A nanobody on uridine phosphorylase, mutant by mutant

Start with a lysine. It sits on a helix of uridine phosphorylase, the enzyme that splits uridine into uracil and a sugar phosphate, and it is an odd thing to find in the middle of a binding site: a charged residue whose neighbors in the nanobody are mostly leucines. How can a greasy side chain get along with a lysine? Through the lysine's long carbon stem, which can lie against other carbon while the charge at its tip stays in water.

Here is the target, and then the nanobody that the first mutant is built from. Residues are counted straight along each chain as shown, not by an antibody numbering scheme.

Target, uridine phosphorylase: MILTAFDSEKRAIINPEDLVDKIEGFPKVVVSCFARETFGRMVADFKGREITRTSIANQEIPIYVAELAGQKIGLFNSVVGAPACVAILEDLVAMGMETLVLFGTCGVLDDDIKETSIIVPTMAIRDEGTSFHYAPVSDEILLNQGTQEHLLAFLEKNQISYATGKVWTTDGIYRETVGKLNRCKELGAICVDMEASAVAAWADFREVSVCHFFYAADHLSEEDWDPRTLSNTADLDEKDKVAAFAMALAVTFAQRG

Starting nanobody: QVQLVETGGGLVQAGGSLRLSCVASGGTFNFIMAGWFRQAPGKERDFVAGILGVVDKAYYQDSVKGRFTISRDNAKNTVYLQMNSLKPEDTAVYYCKALMNDLGEKAELVLVWGRGTLVTVSS

Computed backbone of the complex, before any changes:
């Protein structure tokens, strides 16, 4: 199959550095999330200033700089879905990004995980196509190589509760069938997302430092759903606390020790 | 359930000092990041001072640097702002905001604003 015929050649016909200029003084540490409203609030709260932008066919992606504790931290809103997410990350590296702190929600598969828990992924099941362009064929890929110890130390030092485990990364949001969900749970998956395995493969290929984590926003069990929107909407700032956490974590990466 | 309450505001002459306190109630907390913000009448809420507890580092808006000192006492669930050499332009409602880890049964992150305390600096 062509998809599993990995080519380790680093240079393609079109490369990010051919289309995107390096930017002097670009923030080396960048925080990104997928949720548009959370991202907008994060930029406002940390007084981010737009310094440039990049684009994907149907939208422009502004890139901001904020200062926190004397450190410059870049900010941008990631696009949902592995191909688009990784394509934008290639542009960020060409501009000058060295370390990415990436966060988003995931669908929880393990009933023991609390709704607001931090989830530190260890591995991802590669149920998407993008990662196969960046890493040799395998069913699973390790996450956060080079950053996992830092993330865990940060959580432990601050006594923050977290779960660790395998994530199921899929590009088929409407094809999460009961049968497929059960197979992924048997393989040890505790949550599901749409980008993690592709980001990990890309990070390995480009030798980029990525710290990727999740927060639990929902459960994929009907018995756990409460349709009362008033109680759910009363917690409108739940994602903002995770954004502030990500910014604090990013400062620890930006400091020269 | 979790609340931040500011105290220590009031009227002071230019050149004077005040110490603001921000007390977290409703649990046992570890401060990850905390800050003081201020809002003068008709203006947006502006950052004043912050403390990033994870690296034990304080940081300040340029206009207050050297005059204000932020600190924390986790044992008392409290963040402080020591304000020295006060100027009339420091007149504002001062708010605290904190990202905290609630060390209770759920062990969850909380992000909370205080209700504010008025500081008036007379010339």
């Amino acid at each position: 199959m062509i998809l599993t015929a990995f080519d380790s050649e680093k240079r393609a016909i079109i490369n990010p550095e051919d289309l995107v200029d390096k930017i002097e003084g670009f923030p080396k540490v960048v925080v990104s999330c997928f949720a548009r409203e959370t991202f907008g609030r994060m930029v406002a709260d940390f007084k981010g200033r737009e310094i440039t932008r990049t684009s994907i066919a149907n939208q422009e992606i502004p890139i901001y700089v904020a200062e926190l504790a004397g450190q410059k931290i870049g900010l941008f809103n990631s696009v949902v879905g592995a191909p688009a997410c990784v394509a934008i990350l290639e542009d960020l590296v060409a501009m000058g990004m060295e370390t990415l702190v990436l966060f988003g929600t995931c669908g929880v598969l393990d009933d023991d995980i609390k709704e607001t828990s931090i989830i530190v992924p260890t591995m991802a099941i590669r149920d998407e196509g993008t990662s196969f362009h960046y890493a040799p064929v395998s069913d699973e890929i390790l996450l956060n190589q080079g950053t996992q110890e830092h993330l865990l130390a940060f959580l432990e030092k601050n006594q923050i509760s977290y779960a660790t485990g395998k994530v199921w990364t899929t590009d088929g949001i409407y094809r999460e069938t009961v049968g497929k969900l059960n197979r992924c749970k048997e393989l040890g998956a505790i949550c599901v997302d749409m980008e993690a395995s592709a980001v990990a493969a890309w990070a390995d290929f480009r030798e980029v430092s990525v710290c990727h984590f999740f927060y639990a926003a929902d459960h994929l069990s009907e018995e756990d759903w409460d349709p009362r929107t008033l109680s759910n909407t009363a917690d409108l700032d739940e994602k903002d606390k995770v954004a502030a956490f990500a910014m604090a974590l990013a400062v620890t990466f930006a400091q020269r020790g | 359930q979790v609340q931040l309450v500011e105290t220590g505001g009031g009227l002071v002459q230019a050149g004077g000092s005040l110490r603001l306190s921000c007390v977290a109630s409703g649990g046992t907390f570890n401060f990850i990041m905390a800050g003081w913000f201020r809002q003068a009448p008709g203006k947006e809420r502006d950052f004043v001072a912050g403390i990033l507890g994870v690296v034990d580092k304080a940081y300040y808006q340029d206009s207050v640097k050297g005059r204000f000192t932020i600190s924390r006492d986790n044992a008392k669930n409290t963040v402080y702002l020591q304000m020295n050499s006060l100027k009339p332009e420091d007149t504002a409602v001062y708010y605290c905001k904190a990202l905290m880890n609630d060390l209770g049964e759920k062990a969850e992150l909380v992000l909370v604003w205080g209700r504010g305390t008025l500081v008036t600096v007379s010339s």

The lysine is the target's K241. Around it on the helices are D45, F46, A244, F245, A248 and V251, and loops add K47, A69, K114 and the stretch from N158 to S161. The nanobody's L99, L109 and L111 pack near K241, its K97 pairs with the target's D45, and its framework D46 pairs with the target's K47.

Every structure and every change in binding described here is computed; nothing has been measured. Each mutant is compared with the current lead, and its substitutions are kept only if it is predicted to bind better. Try to answer each question before reading on.

1. So if I introduce A to V at position 107, in the third binding loop (CDR3), does binding go down? (Yes, the prediction is a large drop.) In the lead, A107 only grazes the target's S161. With V107 the model no longer settles on a pose it trusts, so there are no new contacts to read. Valine is bulkier than alanine, and perhaps there is little room for it here. The lead keeps A107.

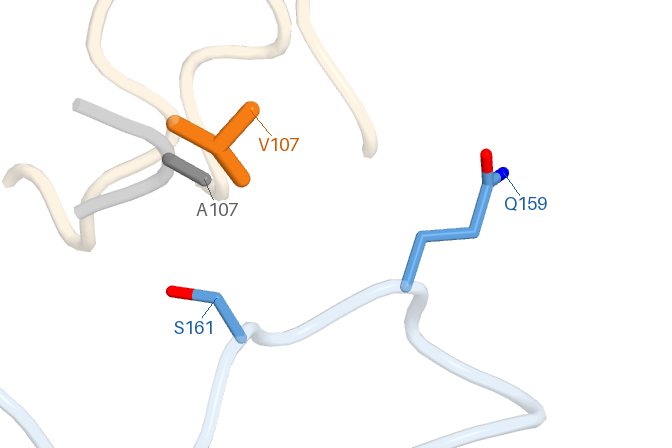
A107V beside the target's Q159 and S161, with the old side chain in gray, the new one in orange and the target's residues in blue. Throughout, dashed lines are the polar contacts of just the one model drawn; the description keeps to bonds found in a majority of the models.

2. Please excuse the basic question, but what does Y to A at position 59 do to affinity for the target? (Reduces it, by a wide margin, in the prediction.) Y59 is in CDR2, and its ring covers the target's L68 and A69. Alanine has no ring to offer, and the mutant's placement on the target becomes uncertain. The likely reason is the lost aromatic surface over a nonpolar patch. Y59 stays.

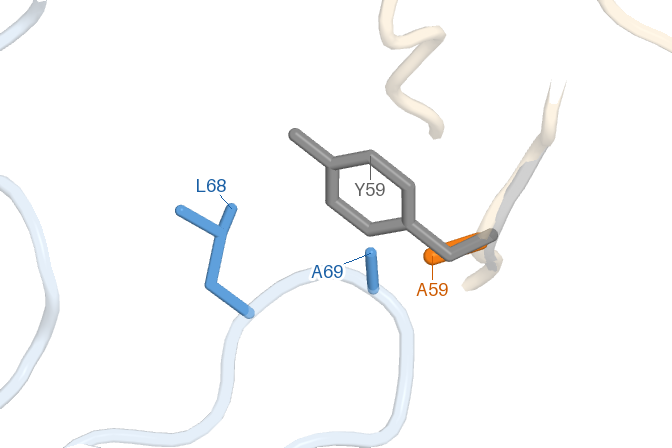
Y59A, laid onto the earlier design's pose, beside the target's L68 and A69.

3. Consider L to V at position 111, near the end of CDR3. Does it raise, lower, or preserve binding to the target? (Lowers it, according to the model.) L111 lies against the target's D240 and K241, touching two charged residues with a plain carbon side chain. Valine is just as greasy but smaller, so it probably covers less of them. The model gives no dependable pose for V111, so that remains an inference. L111 stays in the lead.

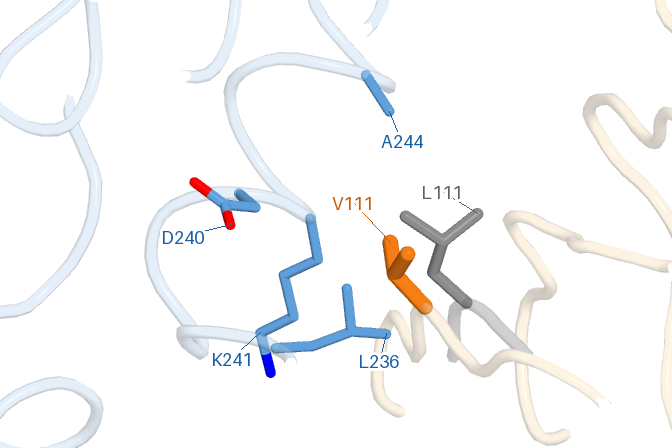
L111V beside the target's L236, D240, K241 and A244.

4. Back to CDR2: if I introduce Y to R at position 59, does binding go down? (Yes, it is expected to drop a long way.) Unlike alanine, arginine is long, so size alone does not rescue this position. What it lacks is the aromatic ring, and it brings a positive charge to L68 and A69, which have no charge to pair with it. That mismatch may be the trouble, though again the model is unsure how the mutant sits. The lead is unchanged.

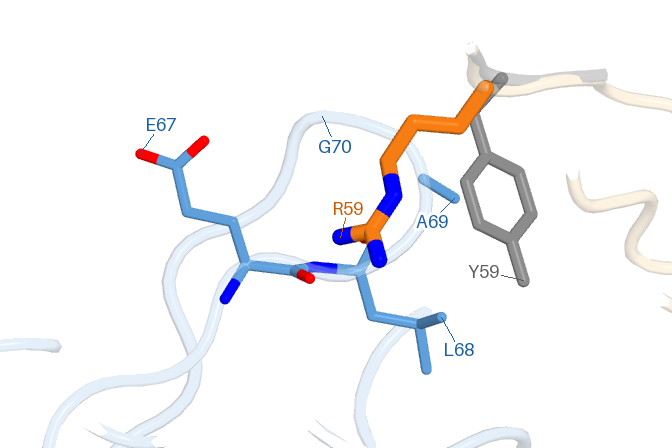
Y59R, laid onto the earlier design's pose, beside the target's E67, L68, A69 and G70.

5. Please excuse another simple one, but what does N to D at position 101 do to affinity for the target? (Reduces it, and the predicted loss is large.) In CDR3, the side chain of N101 hydrogen-bonds to the backbone of the target's Q159 and also packs against I160. Aspartate is nearly the same size but carries a negative charge, which probably suits this spot less well than a neutral side chain. No reliable pose comes back to show what D101 does instead. N101 remains.

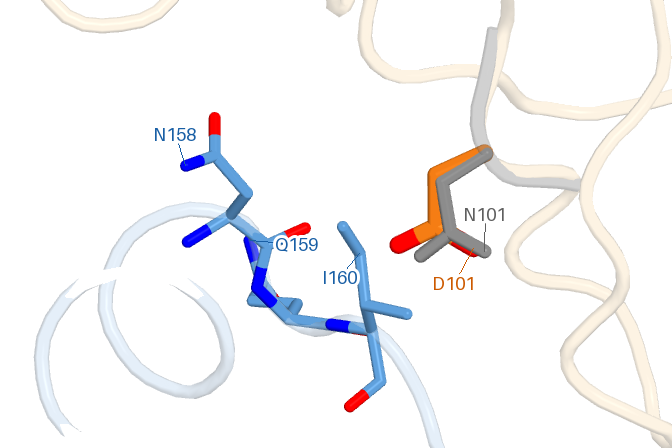
N101D, laid onto the earlier design's pose, beside the target's N158, Q159 and I160.

6. Consider V to I at position 55, in CDR2. Does it raise, lower, or preserve binding to the target? (Raises it, the model predicts.) V55 packs against the target's Q255, and so does I55. The contact keeps its partner, so the list of contacts alone does not account for the gain. Isoleucine is one carbon larger, and a little more nonpolar surface may help. I55 is carried forward in a new lead.

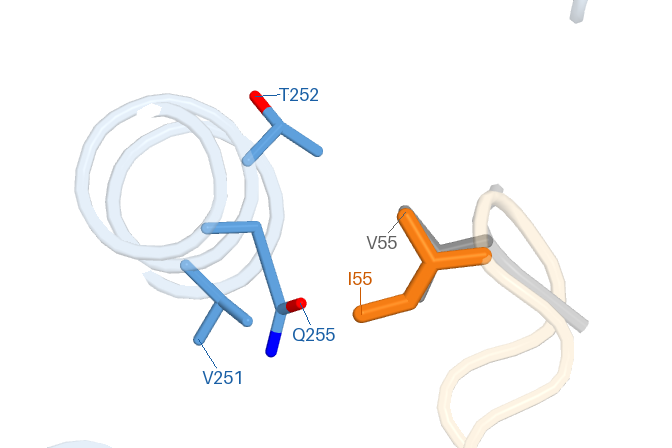
V55I beside the target's V251, T252 and Q255.

7. So if I introduce I to L at position 32, in CDR1, does binding go down? (No, it is predicted to go up.) This is a surprise if you look only at the contacts. I32 packs on the target's N158 and I160, while L32 touches them more lightly, along with a light touch on F245. Nearby, the nanobody's M33 also loses its packing on A244. Nothing in these contacts explains the improvement, so it is best left unexplained. L32 joins I55 in the current lead.

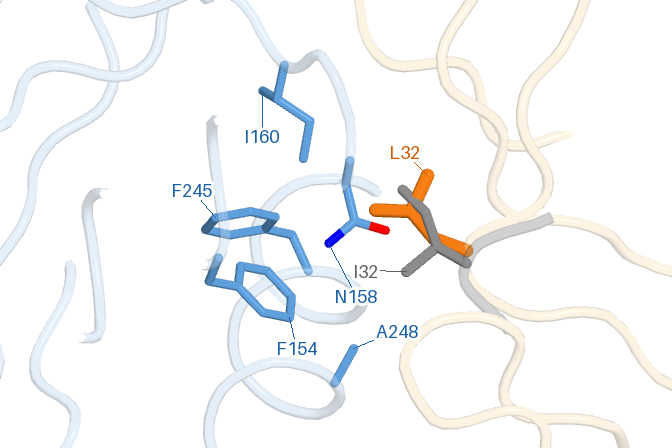
I32L beside the target's F154, N158, I160, F245 and A248.

8. A basic question again: what does K to F at position 57 do to affinity for the target? (Reduces it, with a large predicted loss.) In the current lead, K57 in CDR2 packs on the target's A69, and its side chain hydrogen-bonds to that residue's backbone. F57 still packs on A69, but it has no polar group at the end of its side chain and the hydrogen bond is gone. Losing that bond is a reasonable explanation. K57 stays.

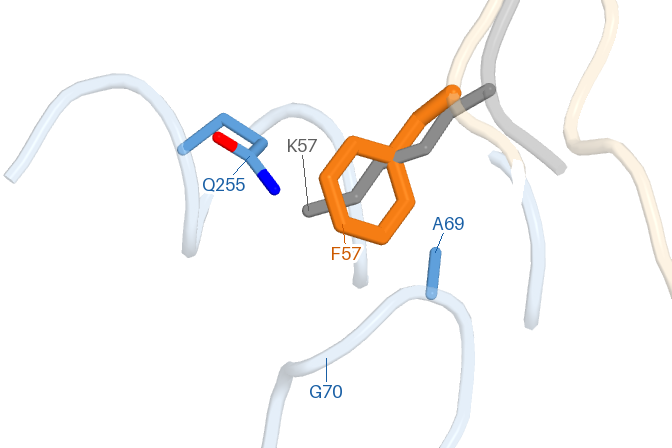
K57F beside the target's A69, G70 and Q255.

9. Consider L to K at position 111. Does it raise, lower, or preserve binding to the target? (Lowers it, by a large amount in the prediction.) L111 packs on D240 and K241, as before. You might hope that a lysine would pair with D240, but it would also put a positive charge near the target's own K241, and that repulsion may outweigh any benefit. The model offers no firm pose to settle the matter. The lead keeps L111.

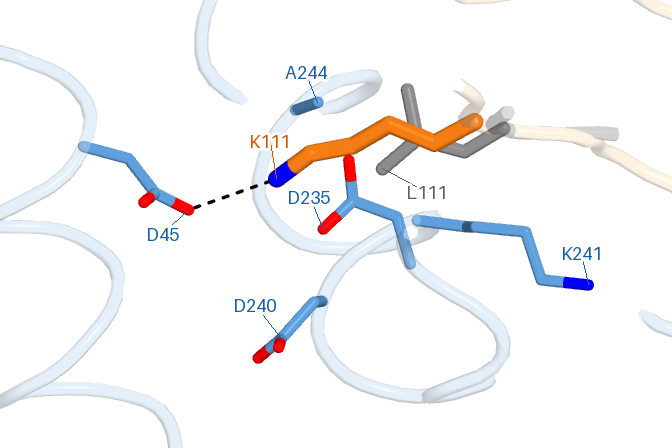
L111K beside the target's D45, D235, D240, K241 and A244.

10. So if I introduce L to E at position 52, does binding go down? (Yes, a steep drop is predicted.) L52, in CDR2, packs on A69, A248 and V251 of the target, all small or medium nonpolar side chains. Glutamate brings a negative charge to a surface that offers it no partner among those residues, which is the probable cost. Where E52 would end up is not clear from the model. L52 stays in place.

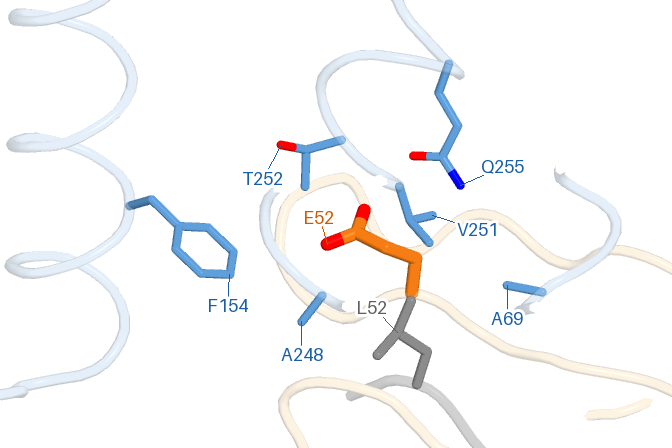
L52E beside the target's A69, F154, A248, V251, T252 and Q255.

11. Please excuse the return to CDR1, but what does L to F at position 32 do to affinity for the target? (Reduces it, and heavily, by prediction.) L32 makes only light contact with N158, I160 and F245. Phenylalanine is also nonpolar, so greasiness is not what changes; its ring is bulkier than either leucine or the original isoleucine, and that bulk may be hard to fit. The mutant has no trustworthy pose. L32 is kept.

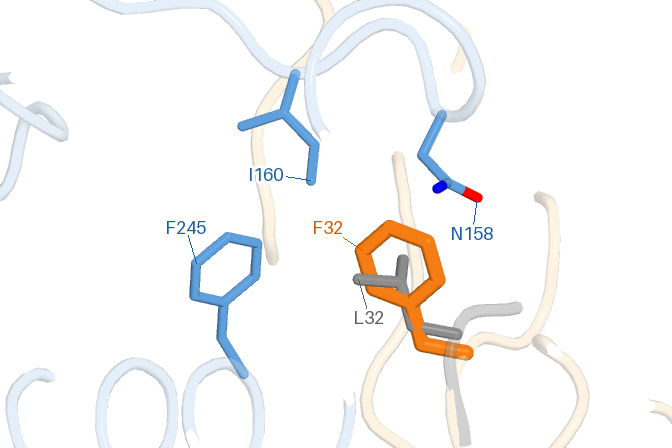
L32F beside the target's N158, I160 and F245.

12. Consider N to T at position 101. Does it raise, lower, or preserve binding to the target? (Raises it, the computation suggests.) In the current lead, the N101 side chain hydrogen-bonds to the backbone of both N158 and Q159 and packs on I160. T101 gives up the bond to Q159 but keeps the one to N158 and the packing on I160. Threonine is neutral, still polar and carries a methyl group, a mix that plausibly suits this mixed patch. Elsewhere, the nanobody's L32 now packs on N158, M33 trades A248 for A244, and K106 packs on K114. T101 enters the lead.

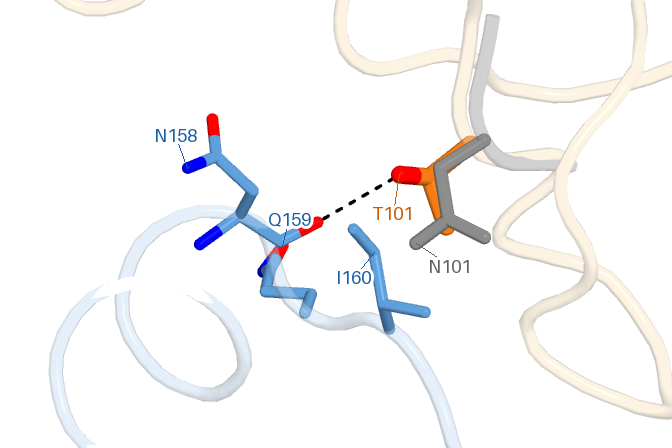
N101T beside the target's N158, Q159 and I160.

13. So if I introduce L to N at position 99, in CDR3, does binding go down? (Yes, the model expects a large drop.) L99 packs on K241, A244 and F245 of the target. N99 holds on to A244 only. L32 picks up packing on F245, but the nanobody's K106 now comes near the target's K114, like charge facing like. The simplest inference is that a polar side chain makes a poor cover for this largely nonpolar patch. L99 stays.

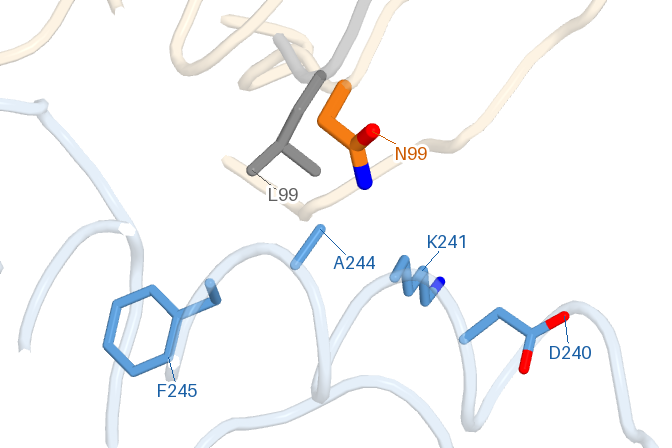
L99N beside the target's D240, K241, A244 and F245.

14. Please excuse the question, but what does K to W at position 106 do to affinity for the target? (Leaves it about the same, in the prediction.) K106, in CDR3, packs on the target's K114, and its backbone hydrogen-bonds to S161. W106 does both as well. Since the bond comes from the backbone, a new side chain need not disturb it, which may be why so large a change matters so little. With no gain predicted, the lead keeps K106.

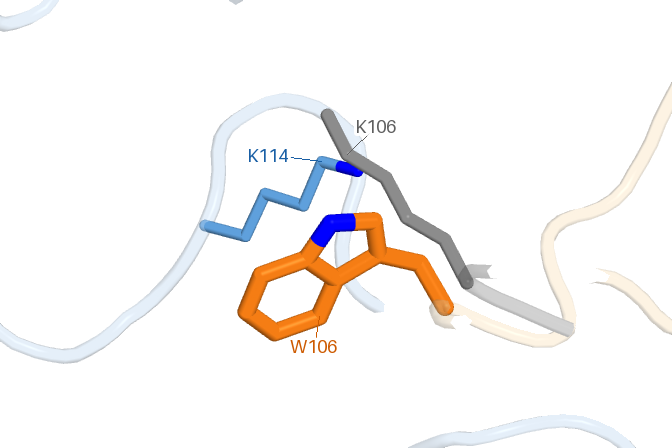
K106W beside the target's K114.

15. Consider M to I at position 33, in CDR1. Does it raise, lower, or preserve binding to the target? (Lowers it, the model predicts.) M33 packs on F46 and A244 of the target. I33 keeps A244 and gains A248 but loses F46, and the salt bridge between the nanobody's D46 and the target's K47 disappears too. Isoleucine is shorter than methionine, which may be why F46 is out of reach. M33 remains in the lead.

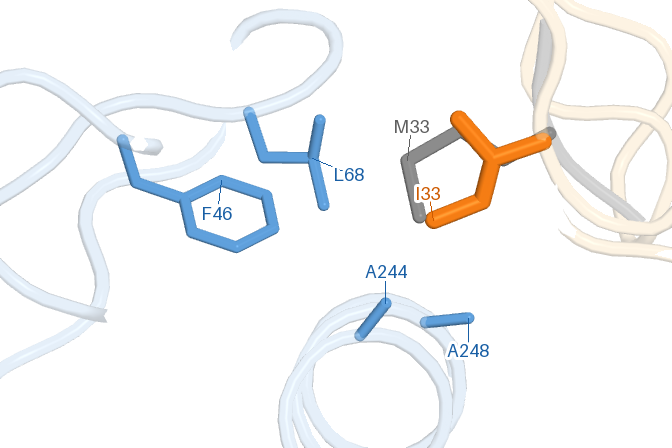
M33I beside the target's F46, L68, A244 and A248.

16. So if I introduce A to S at position 34 and A to G at position 107 together, does binding go down? (No, it is predicted to go up.) Position 34, in CDR1, has no steady contact with the target before or after. At position 107 the backbone hydrogen bonds to S161 are present in both versions. Elsewhere, M33 gains packing on A248 and K106 loses its packing on K114. These contacts do not clearly explain the gain, and because the substitutions arrive together, neither can be given the credit. Both S34 and G107 are carried forward.

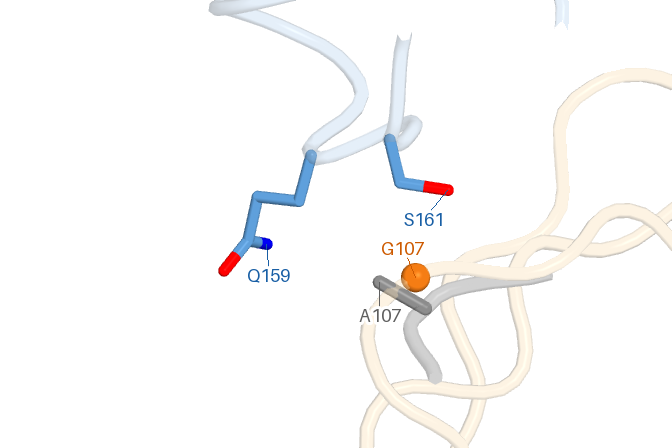
A107G beside the target's Q159 and S161.

The last lead is also the best design overall. It differs from the starting nanobody by L32, S34, I55, T101 and G107, and it is predicted to bind far better than the start, with a confidently modelled interface.

Final nanobody: QVQLVETGGGLVQAGGSLRLSCVASGGTFNFLMSGWFRQAPGKERDFVAGILGVIDKAYYQDSVKGRFTISRDNAKNTVYLQMNSLKPEDTAVYYCKALMTDLGEKGELVLVWGRGTLVTVSS

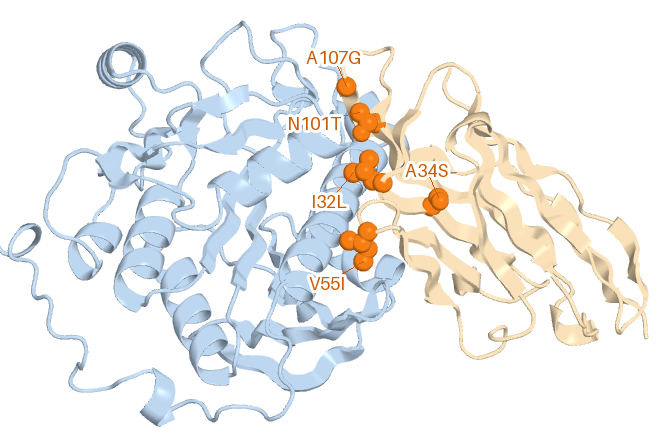
The whole final complex, with the target in pale blue, the nanobody in pale orange and the side chains that differ from the start as orange spheres.

So what does this target want from a binder? Around K241, the predictions favor leucine. L99 covers K241, A244 and F245, and asparagine there is predicted to cost a great deal. L111 lies on D240 and K241, where valine is predicted to be worse and lysine much worse. L109 also packs here, but no mutant tests it.

Over L68, A69, A248 and V251, the predictions favor a tyrosine at 59 and a leucine at 52, and they speak against putting a charge at either. K57 is the useful exception: a lysine whose side chain bonds to the backbone of A69. At the edge by Q255, isoleucine at 55 is preferred to valine. In CDR1, methionine at 33 is preferred to isoleucine, and leucine at 32 to both isoleucine and phenylalanine, though the contacts do not say why leucine wins over isoleucine.

Along N158 to S161, the predictions favor a small, neutral, polar side chain at 101, with threonine ahead of asparagine and aspartate far behind. At 107 they warn against valine; glycine is compatible with a better design, but its own share is unknown because S34 came with it. Position 106 seems tolerant, as lysine and tryptophan come out alike. The salt bridges from K97 to D45 and from D46 to K47 persist in the final model and look worth keeping, though neither is tested directly.